Designing a minibinder against a response regulatory domain

This site on a response regulatory domain-containing protein posed a mixed chemical problem. Exposed hydrophobic side chains lay beside lysines and a glutamate, so a binder had to cover a greasy patch while leaving those charges paired or solvated.

Target sequence: MSNNPRSVSILLVDDDEINNFISIKLIKKALVSSEIKACLNGKFAIDELLKTQASGAENLPDYILLDINMPLMNGWEFLDEYKRLNIDPAGKSKIFIISSSVFSNDINKAKSYTLVKDFISKPLNIDKIRELFETEKHV

Starting minibinder, 67 residues: SIRALEKKIKEIQDIMAPLGDKVVDHLNNGIYDDELMDLLAQIKVLMKELNKYMRKYRKAMRELANQ

The two are predicted to dock like this:
Amino acid sequence: MSNNPRSVSILLVDDDEINNFISIKLIKKALVSSEIKACLNGKFAIDELLKTQASGAENLPDYILLDINMPLMNGWEFLDEYKRLNIDPAGKSKIFIISSSVFSNDINKAKSYTLVKDFISKPLNIDKIRELFETEKHV
Amino acid sequence: SIRALEKKIKEIQDIMAPLGDKVVDHLNNGIYDDELMDLLAQIKVLMKELNKYMRKYRKAMRELANQ
Repeated sequence: MSNNPRSVSILLVDDDEINNFISIKLIKKALVSSEIKACLNGKFAIDELLKTQASGAENLPDYILLDINMPLMNGWEFLDEYKRLNIDPAGKSKIFIISSSVFSNDINKAKSYTLVKDFISKPLNIDKIRELFETEKHV
Repeated sequence: SIRALEKKIKEIQDIMAPLGDKVVDHLNNGIYDDELMDLLAQIKVLMKELNKYMRKYRKAMRELANQ
């Protein structure tokens, strides 16, 4: 199995426009090709994912980078709703929590969500982004 | 005009891009100093200005589509 060049689809769920702007620049620098969409709250992200699922589950993003501390629908509520709605039964999307918090409570809570692949601390950098995407992995 | 708004939006984006590049460099080198905070503050001001022109642009495009 070889790594083929392809565009990686990524959904950022974060209410911080500046963080989204910087994250996009980091991801573009770390990956050869990516398609990135940002949603400024969890509710818009859920609505977008439902529309995408309806058009075909293969169109769901490869990765969801999820901030926890968001107004209206926080990241935990997003995860609960995502699971409740059975948006991705085949598990196509890898969900990563990105947070400025390193409190053990948040890390342990993230581990209780089987859909969450890992918890990554802010600030992001290229090394964290590349580790997250594992672009050199062999099968 | 729509073209004038497009030009203004691009000008702001062109100013923001190198500031964003400097922020990325600070993050990749693990440098969290007063310069990083100043860069982020500049981007914040530019982002507010960009959003203002983006709203004007979207309004103008809606008005054009309705004529």

Initially, the binder's first helix lay against target F21, I22, K25 and L26, formed salt bridges with target K25 and K29, and hydrogen-bonded to the backbone of target I126. The following loop met target P123, and the second helix covered target E17, I18 and F21. Every structure, and every verdict on whether a mutation helped, hurt or preserved binding, was computed rather than measured.

1. Should G20M/M47H be made, the prediction ran, recognition of the target would deteriorate sharply. Binder G20, in the first helix, had grazed target F21, I22 and K25, while binder M47, in the second, had rested on target E17 and F21. The variant could not be placed reliably. Crowding at position 20 or added polarity at 47 might have been responsible.

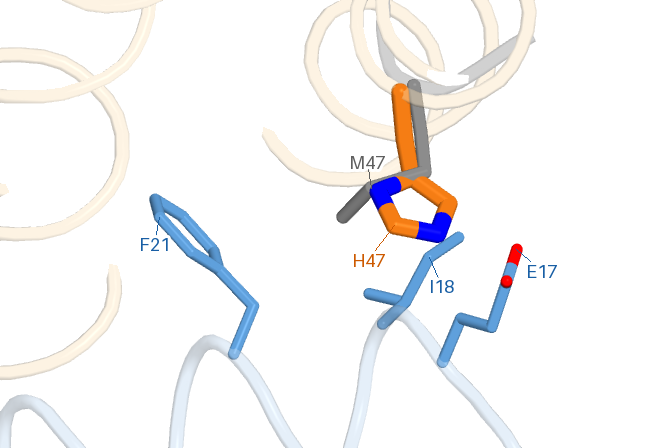
M47H is overlaid on the earlier pose near target E17, I18 and F21, with the old side chain gray, the new one orange and target residues blue. These views use one predicted model apiece and draw its polar contacts as dashes; the text goes by what most predictions agree on, which may be fewer bonds.

2. M16I was a predicted loss for binding. The first-helix methionine had leaned on target F21, and with isoleucine no dependable binding arrangement emerged. Both are hydrophobic, but the shorter, branched isoleucine perhaps could not follow the aromatic ring as a flexible methionine could.

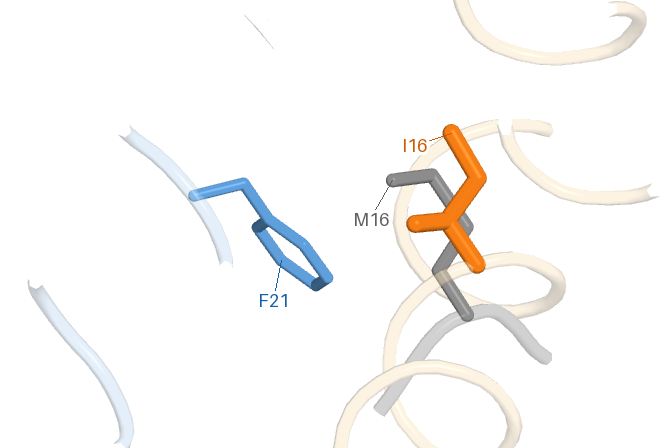
Binder mutation M16I is shown beside target F21.

3. The G20L variant's engagement with the target likely faded a great deal. Glycine had sat close to target F21, I22 and K25, and leucine left the binder's position uncertain. This single mutation suggested that the helix approached too closely here to accommodate a bulky side chain.

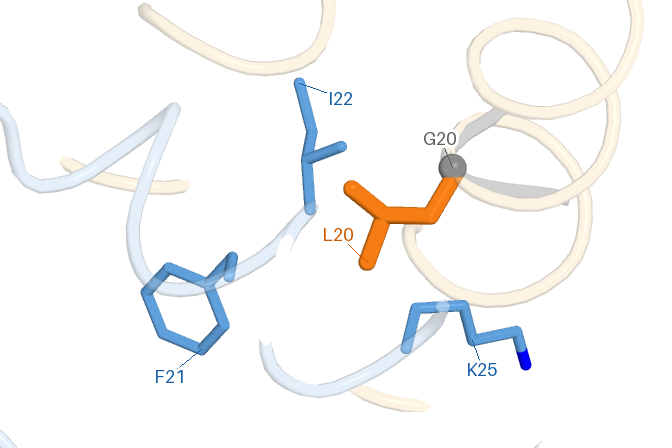
G20L is shown with target F21, I22 and K25.

4. Consider K44F: it hurt predicted binding badly. The second-helix lysine had lain against target I18, whereas phenylalanine gave no trustworthy complex. Lysine can make hydrophobic contact through its slender carbon chain, and a rigid ring may have fitted that space poorly.

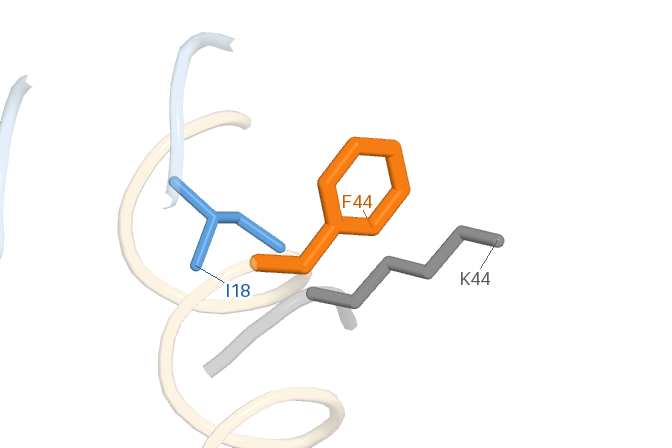
K44F appears next to target I18.

5. Computation placed Y32I about level with the working design, which remained the starting sequence. The loop tyrosine had rested on target P123, and isoleucine made no lasting contact. That interaction therefore seemed dispensable in this background.

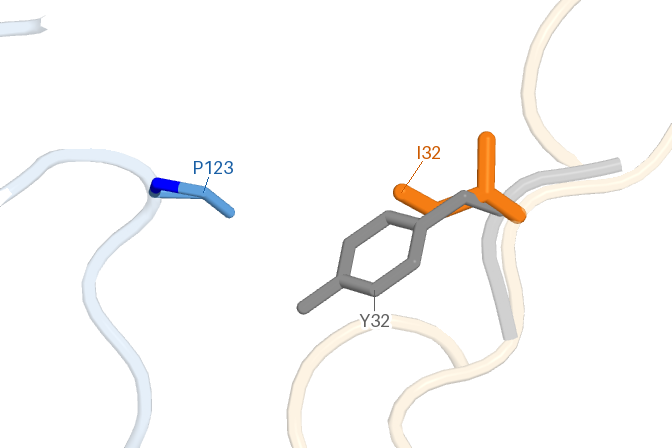
Y32I is drawn with target P123.

6. Predicted binding after A17S: improved. Alanine, in the first helix, had only brushed target K25. Serine made two kinds of hydrogen bond with that lysine, one involving backbone, and its small hydroxyl plausibly gave the charged amine a partner without crowding it. A17S entered the working design.

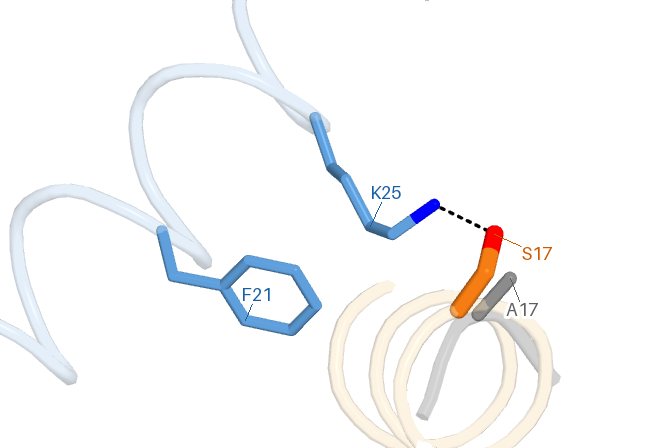
A17S is shown near target F21 and K25.

7. Should D25E be made, recognition was expected to continue essentially unaltered. The first-helix aspartate had formed a salt bridge with target K29, while the longer glutamate found no steady partner. Exposed ion pairs often contribute little because water competes for both charges, which may have applied here. Aspartate stayed.

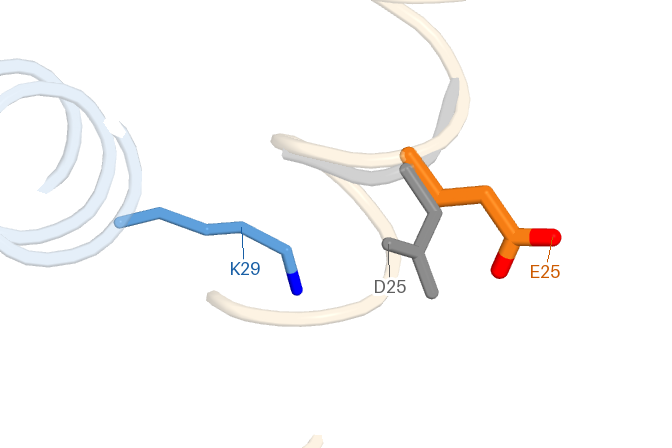
D25E appears alongside target K29.

8. M47F was a computed gain for binding. Methionine by now touched target E17, I18 and F21, and phenylalanine kept the same neighbors. The benefit presumably came from a better fit, with a broad, rigid ring covering the hydrophobic surface around target F21. M47F joined A17S in the working design.

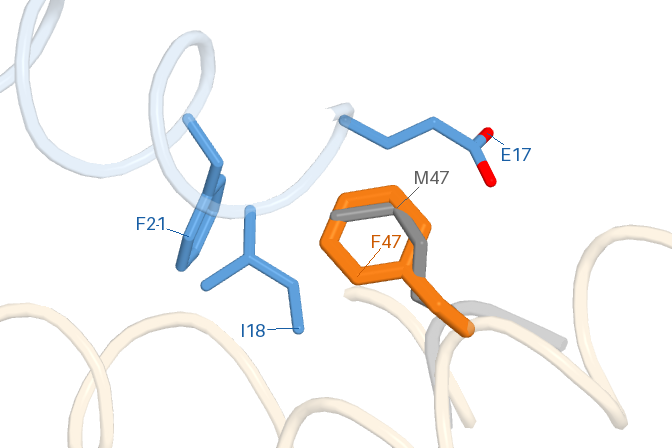
M47F is drawn with target E17, I18 and F21.

9. The F47V variant's engagement likely weakened severely. Valine still reached target E17 but lost target I18 and F21, and elsewhere binder L27 came away from target P123. Hydrophobic character alone seemed insufficient at position 47, where the side chain apparently needed enough reach to span the patch.

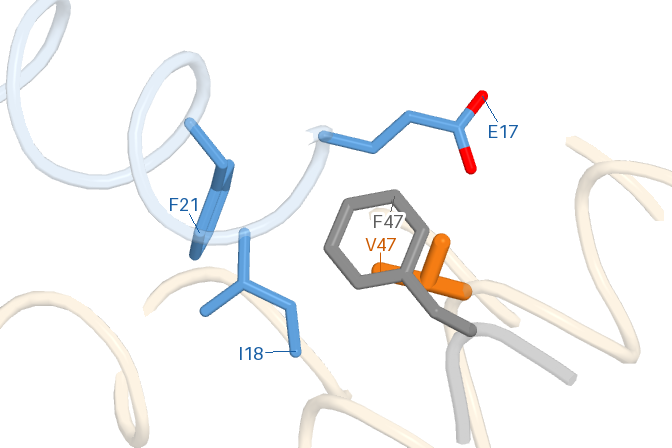
F47V is shown beside target E17, I18 and F21.

10. Take L27F next: it hurt modelled binding. The first-helix leucine had contacted target P123, and phenylalanine kept that contact while adding target I22. The contacts did not explain the decline, but they showed that touching more of the target did not guarantee a better design.

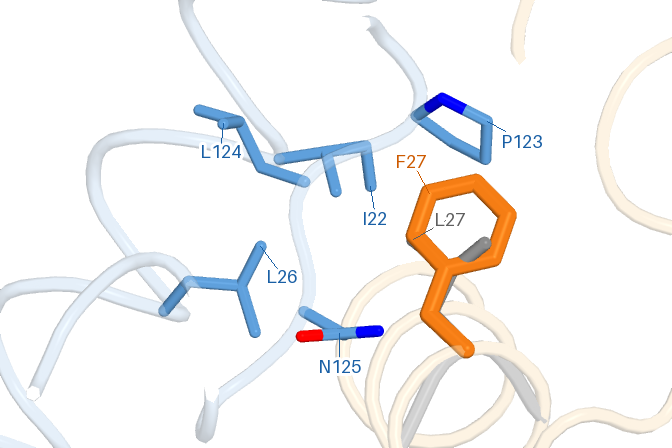
L27F appears among target I22, L26, P123, L124 and N125.

11. The calculation put S17W far below the working design. Tryptophan kept the backbone hydrogen bond to target K25 and lay against target F21 and K25, but gave up serine's other hydrogen bond. Binder D21 also settled against target K25, while binder L27 left target P123. The large ring may have both removed a useful polar partner and shifted the helix.

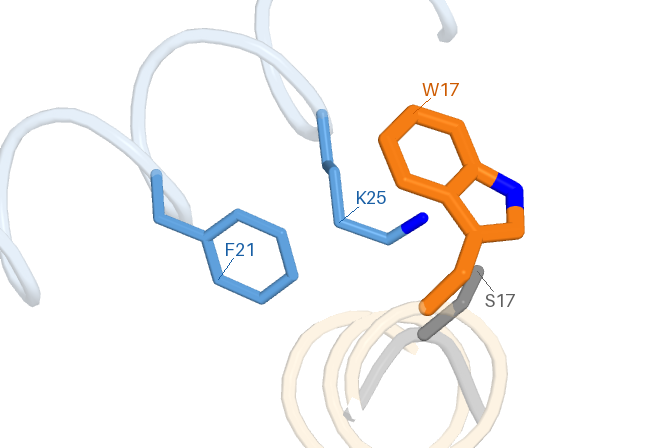
S17W is drawn near target F21 and K25.

12. Computed binding after S17D: improved. Aspartate preserved the backbone hydrogen bond to target K25 and replaced serine's other hydrogen bond with a salt bridge. A short, negative side chain seemed well matched to this lysine, even though binder L27 lost its hold on target P123. The working design now carried D17 and F47.

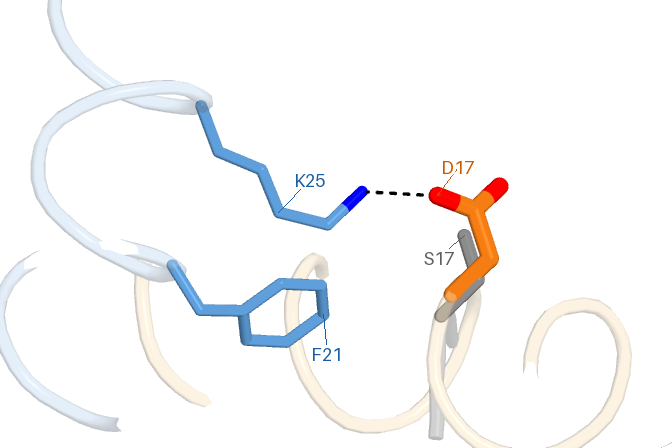
S17D is shown with target F21 and K25.

13. Should D17A be made, recognition was predicted to deteriorate greatly. Restoring the original alanine removed both the salt bridge and the backbone hydrogen bond to target K25, leaving only glancing contact with target F21 and K25. This reversal supported the idea that polar pairing was what made position 17 valuable.

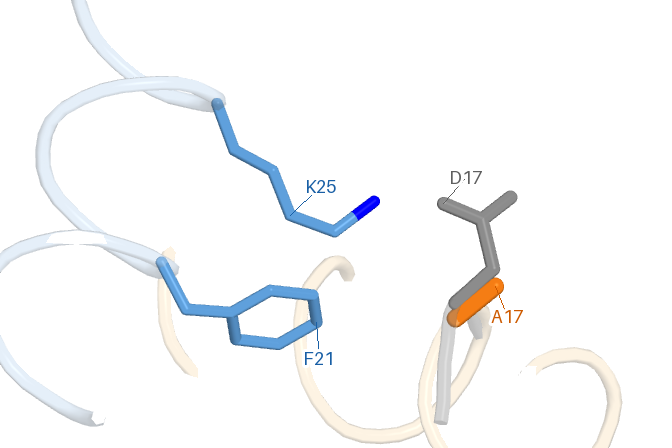
D17A appears beside target F21 and K25.

14. E6K was roughly binding-neutral in the model and was not kept. Neither glutamate nor lysine at this first-helix position made sustained contact with the target, which probably explained why even a charge reversal mattered so little.

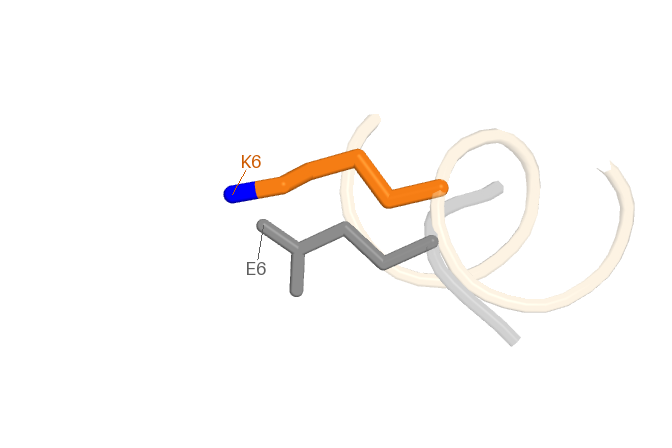
E6K is shown with no target residue near enough to draw.

15. The G30E/L40Y variant's engagement with the target likely intensified. In the binder's loop, glutamate brushed target N125 where glycine had made no steady contact. In the second helix, tyrosine settled onto target I18, which leucine had scarcely reached. Better coverage of that isoleucine was a plausible cause, but neither mutation was tested alone. Both entered the working design.

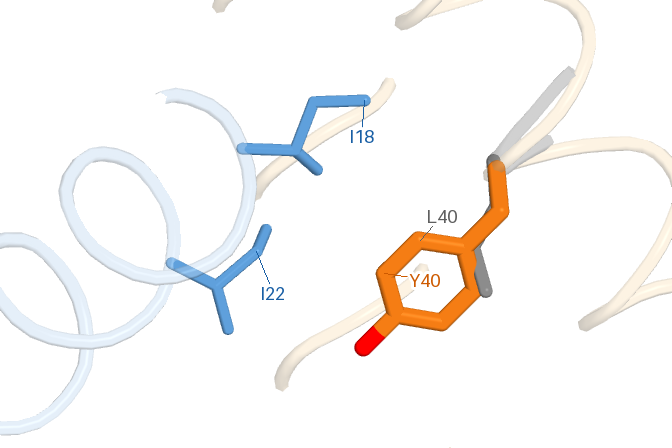
L40Y is drawn with target I18 and I22.

16. Now for G20D/D25T: it hurt predicted binding severely. Binder G20 had skimmed target F21, I22 and K25, and binder D25 by then only grazed target K29. No reliable complex emerged for the variant. The earlier G20L result made the loss of glycine the stronger suspect, although threonine, a poor helix former, could have contributed.

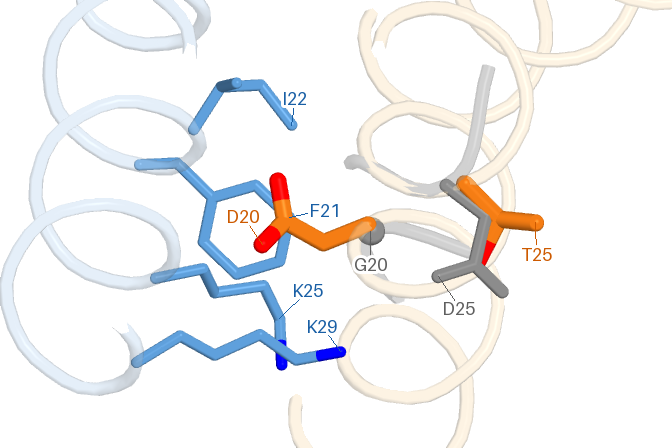
G20D/D25T is overlaid on the earlier pose near target F21, I22, K25 and K29.

17. Modelling placed L27E/N28H far below the working design. Binder L27 had lightly touched target I22, L26, P123, L124 and N125, and glutamate brushed only the first. Binder N28, also in the first helix, had rested on target I126 and hydrogen-bonded to its backbone, whereas histidine barely reached it. Binder V24 also lost target K29, while binder D21 gained packing against target K25. A charge near hydrophobic groups and a missing hydrogen bond were both plausible costs.

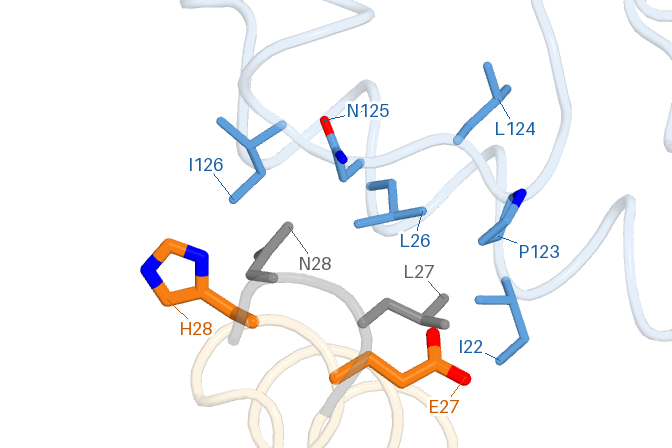
L27E/N28H is shown with target I22, L26, P123, L124, N125 and I126.

18. Expected binding after D17V/Y32R: reduced. Valine kept the backbone hydrogen bond to target K25 but could not form the salt bridge. Arginine lost tyrosine's contact with target P123, although binder L27 regained its own. Since Y32I had been tolerated, the missing salt bridge seemed the likelier cause, but arginine's positive charge could also have mattered.

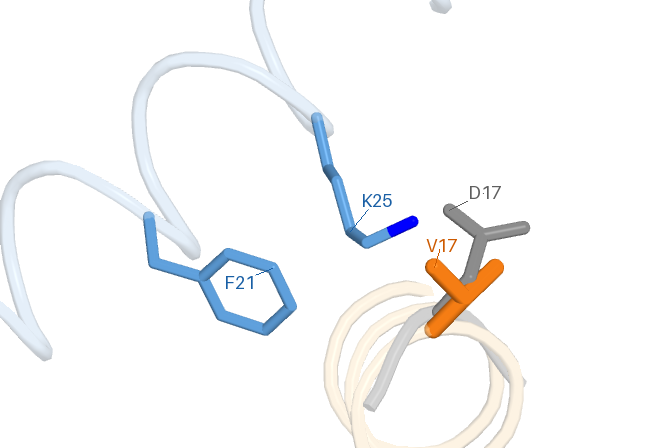
D17V appears near target F21 and K25.

19. Should E30P/Y40L be made, recognition was forecast to deteriorate steeply. Proline lost the light touch on target N125, leucine again scarcely reached target I18, and binder Y32 came off target P123. Proline may have reshaped the loop while leucine left hydrophobic surface uncovered, and the two effects could not be separated.

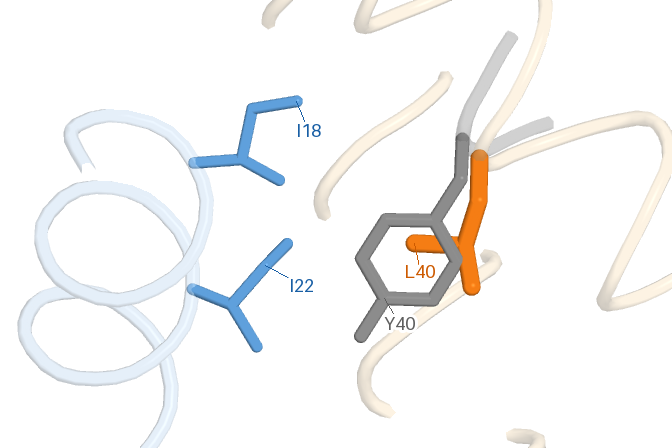
Y40L is shown beside target I18 and I22.

The best design overall was design 15, which carried A17D/G30E/L40Y/M47F relative to the start. It was predicted to bind far better than the starting sequence, and its interface was modelled with confidence.

Final sequence: SIRALEKKIKEIQDIMDPLGDKVVDHLNNEIYDDELMDLYAQIKVLFKELNKYMRKYRKAMRELANQ

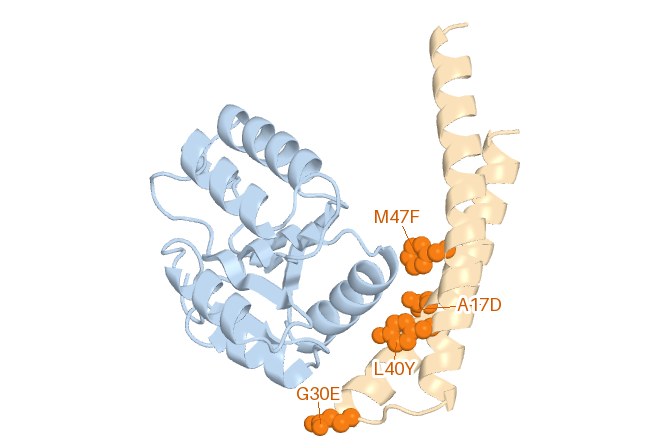
The final complex shows the target in pale blue, the binder in pale orange and the side chains that differ from the start as orange spheres.

The predictions favored a binder that covered target I18 and F21 while pairing with target K25. For coverage, they preferred phenylalanine at binder position 47, flexible methionine at 16 and lysine at 44, with tyrosine at 40 favored in combination with glutamate at 30. For pairing, they preferred a small polar side chain at binder position 17, with aspartate the best of those tried. They also favored retaining binder G20 where the helix ran close to the target, L27 beside it, and probably N28 for its hydrogen bond to the target backbone. Binder V23, V24 and I43 added hydrophobic contacts, binder D21 paired with target K25, and binder N51 hydrogen-bonded to target E17, though none of these was varied.

The predictions disfavored replacing binder G20, placing short branched side chains at 16 or 47, and introducing large rings at 17, 27 or 44. The single mutations at binder positions 6, 25 and 32 made little difference. Added bulk appeared to help only where there was room for it, along the second helix near target I18 and F21.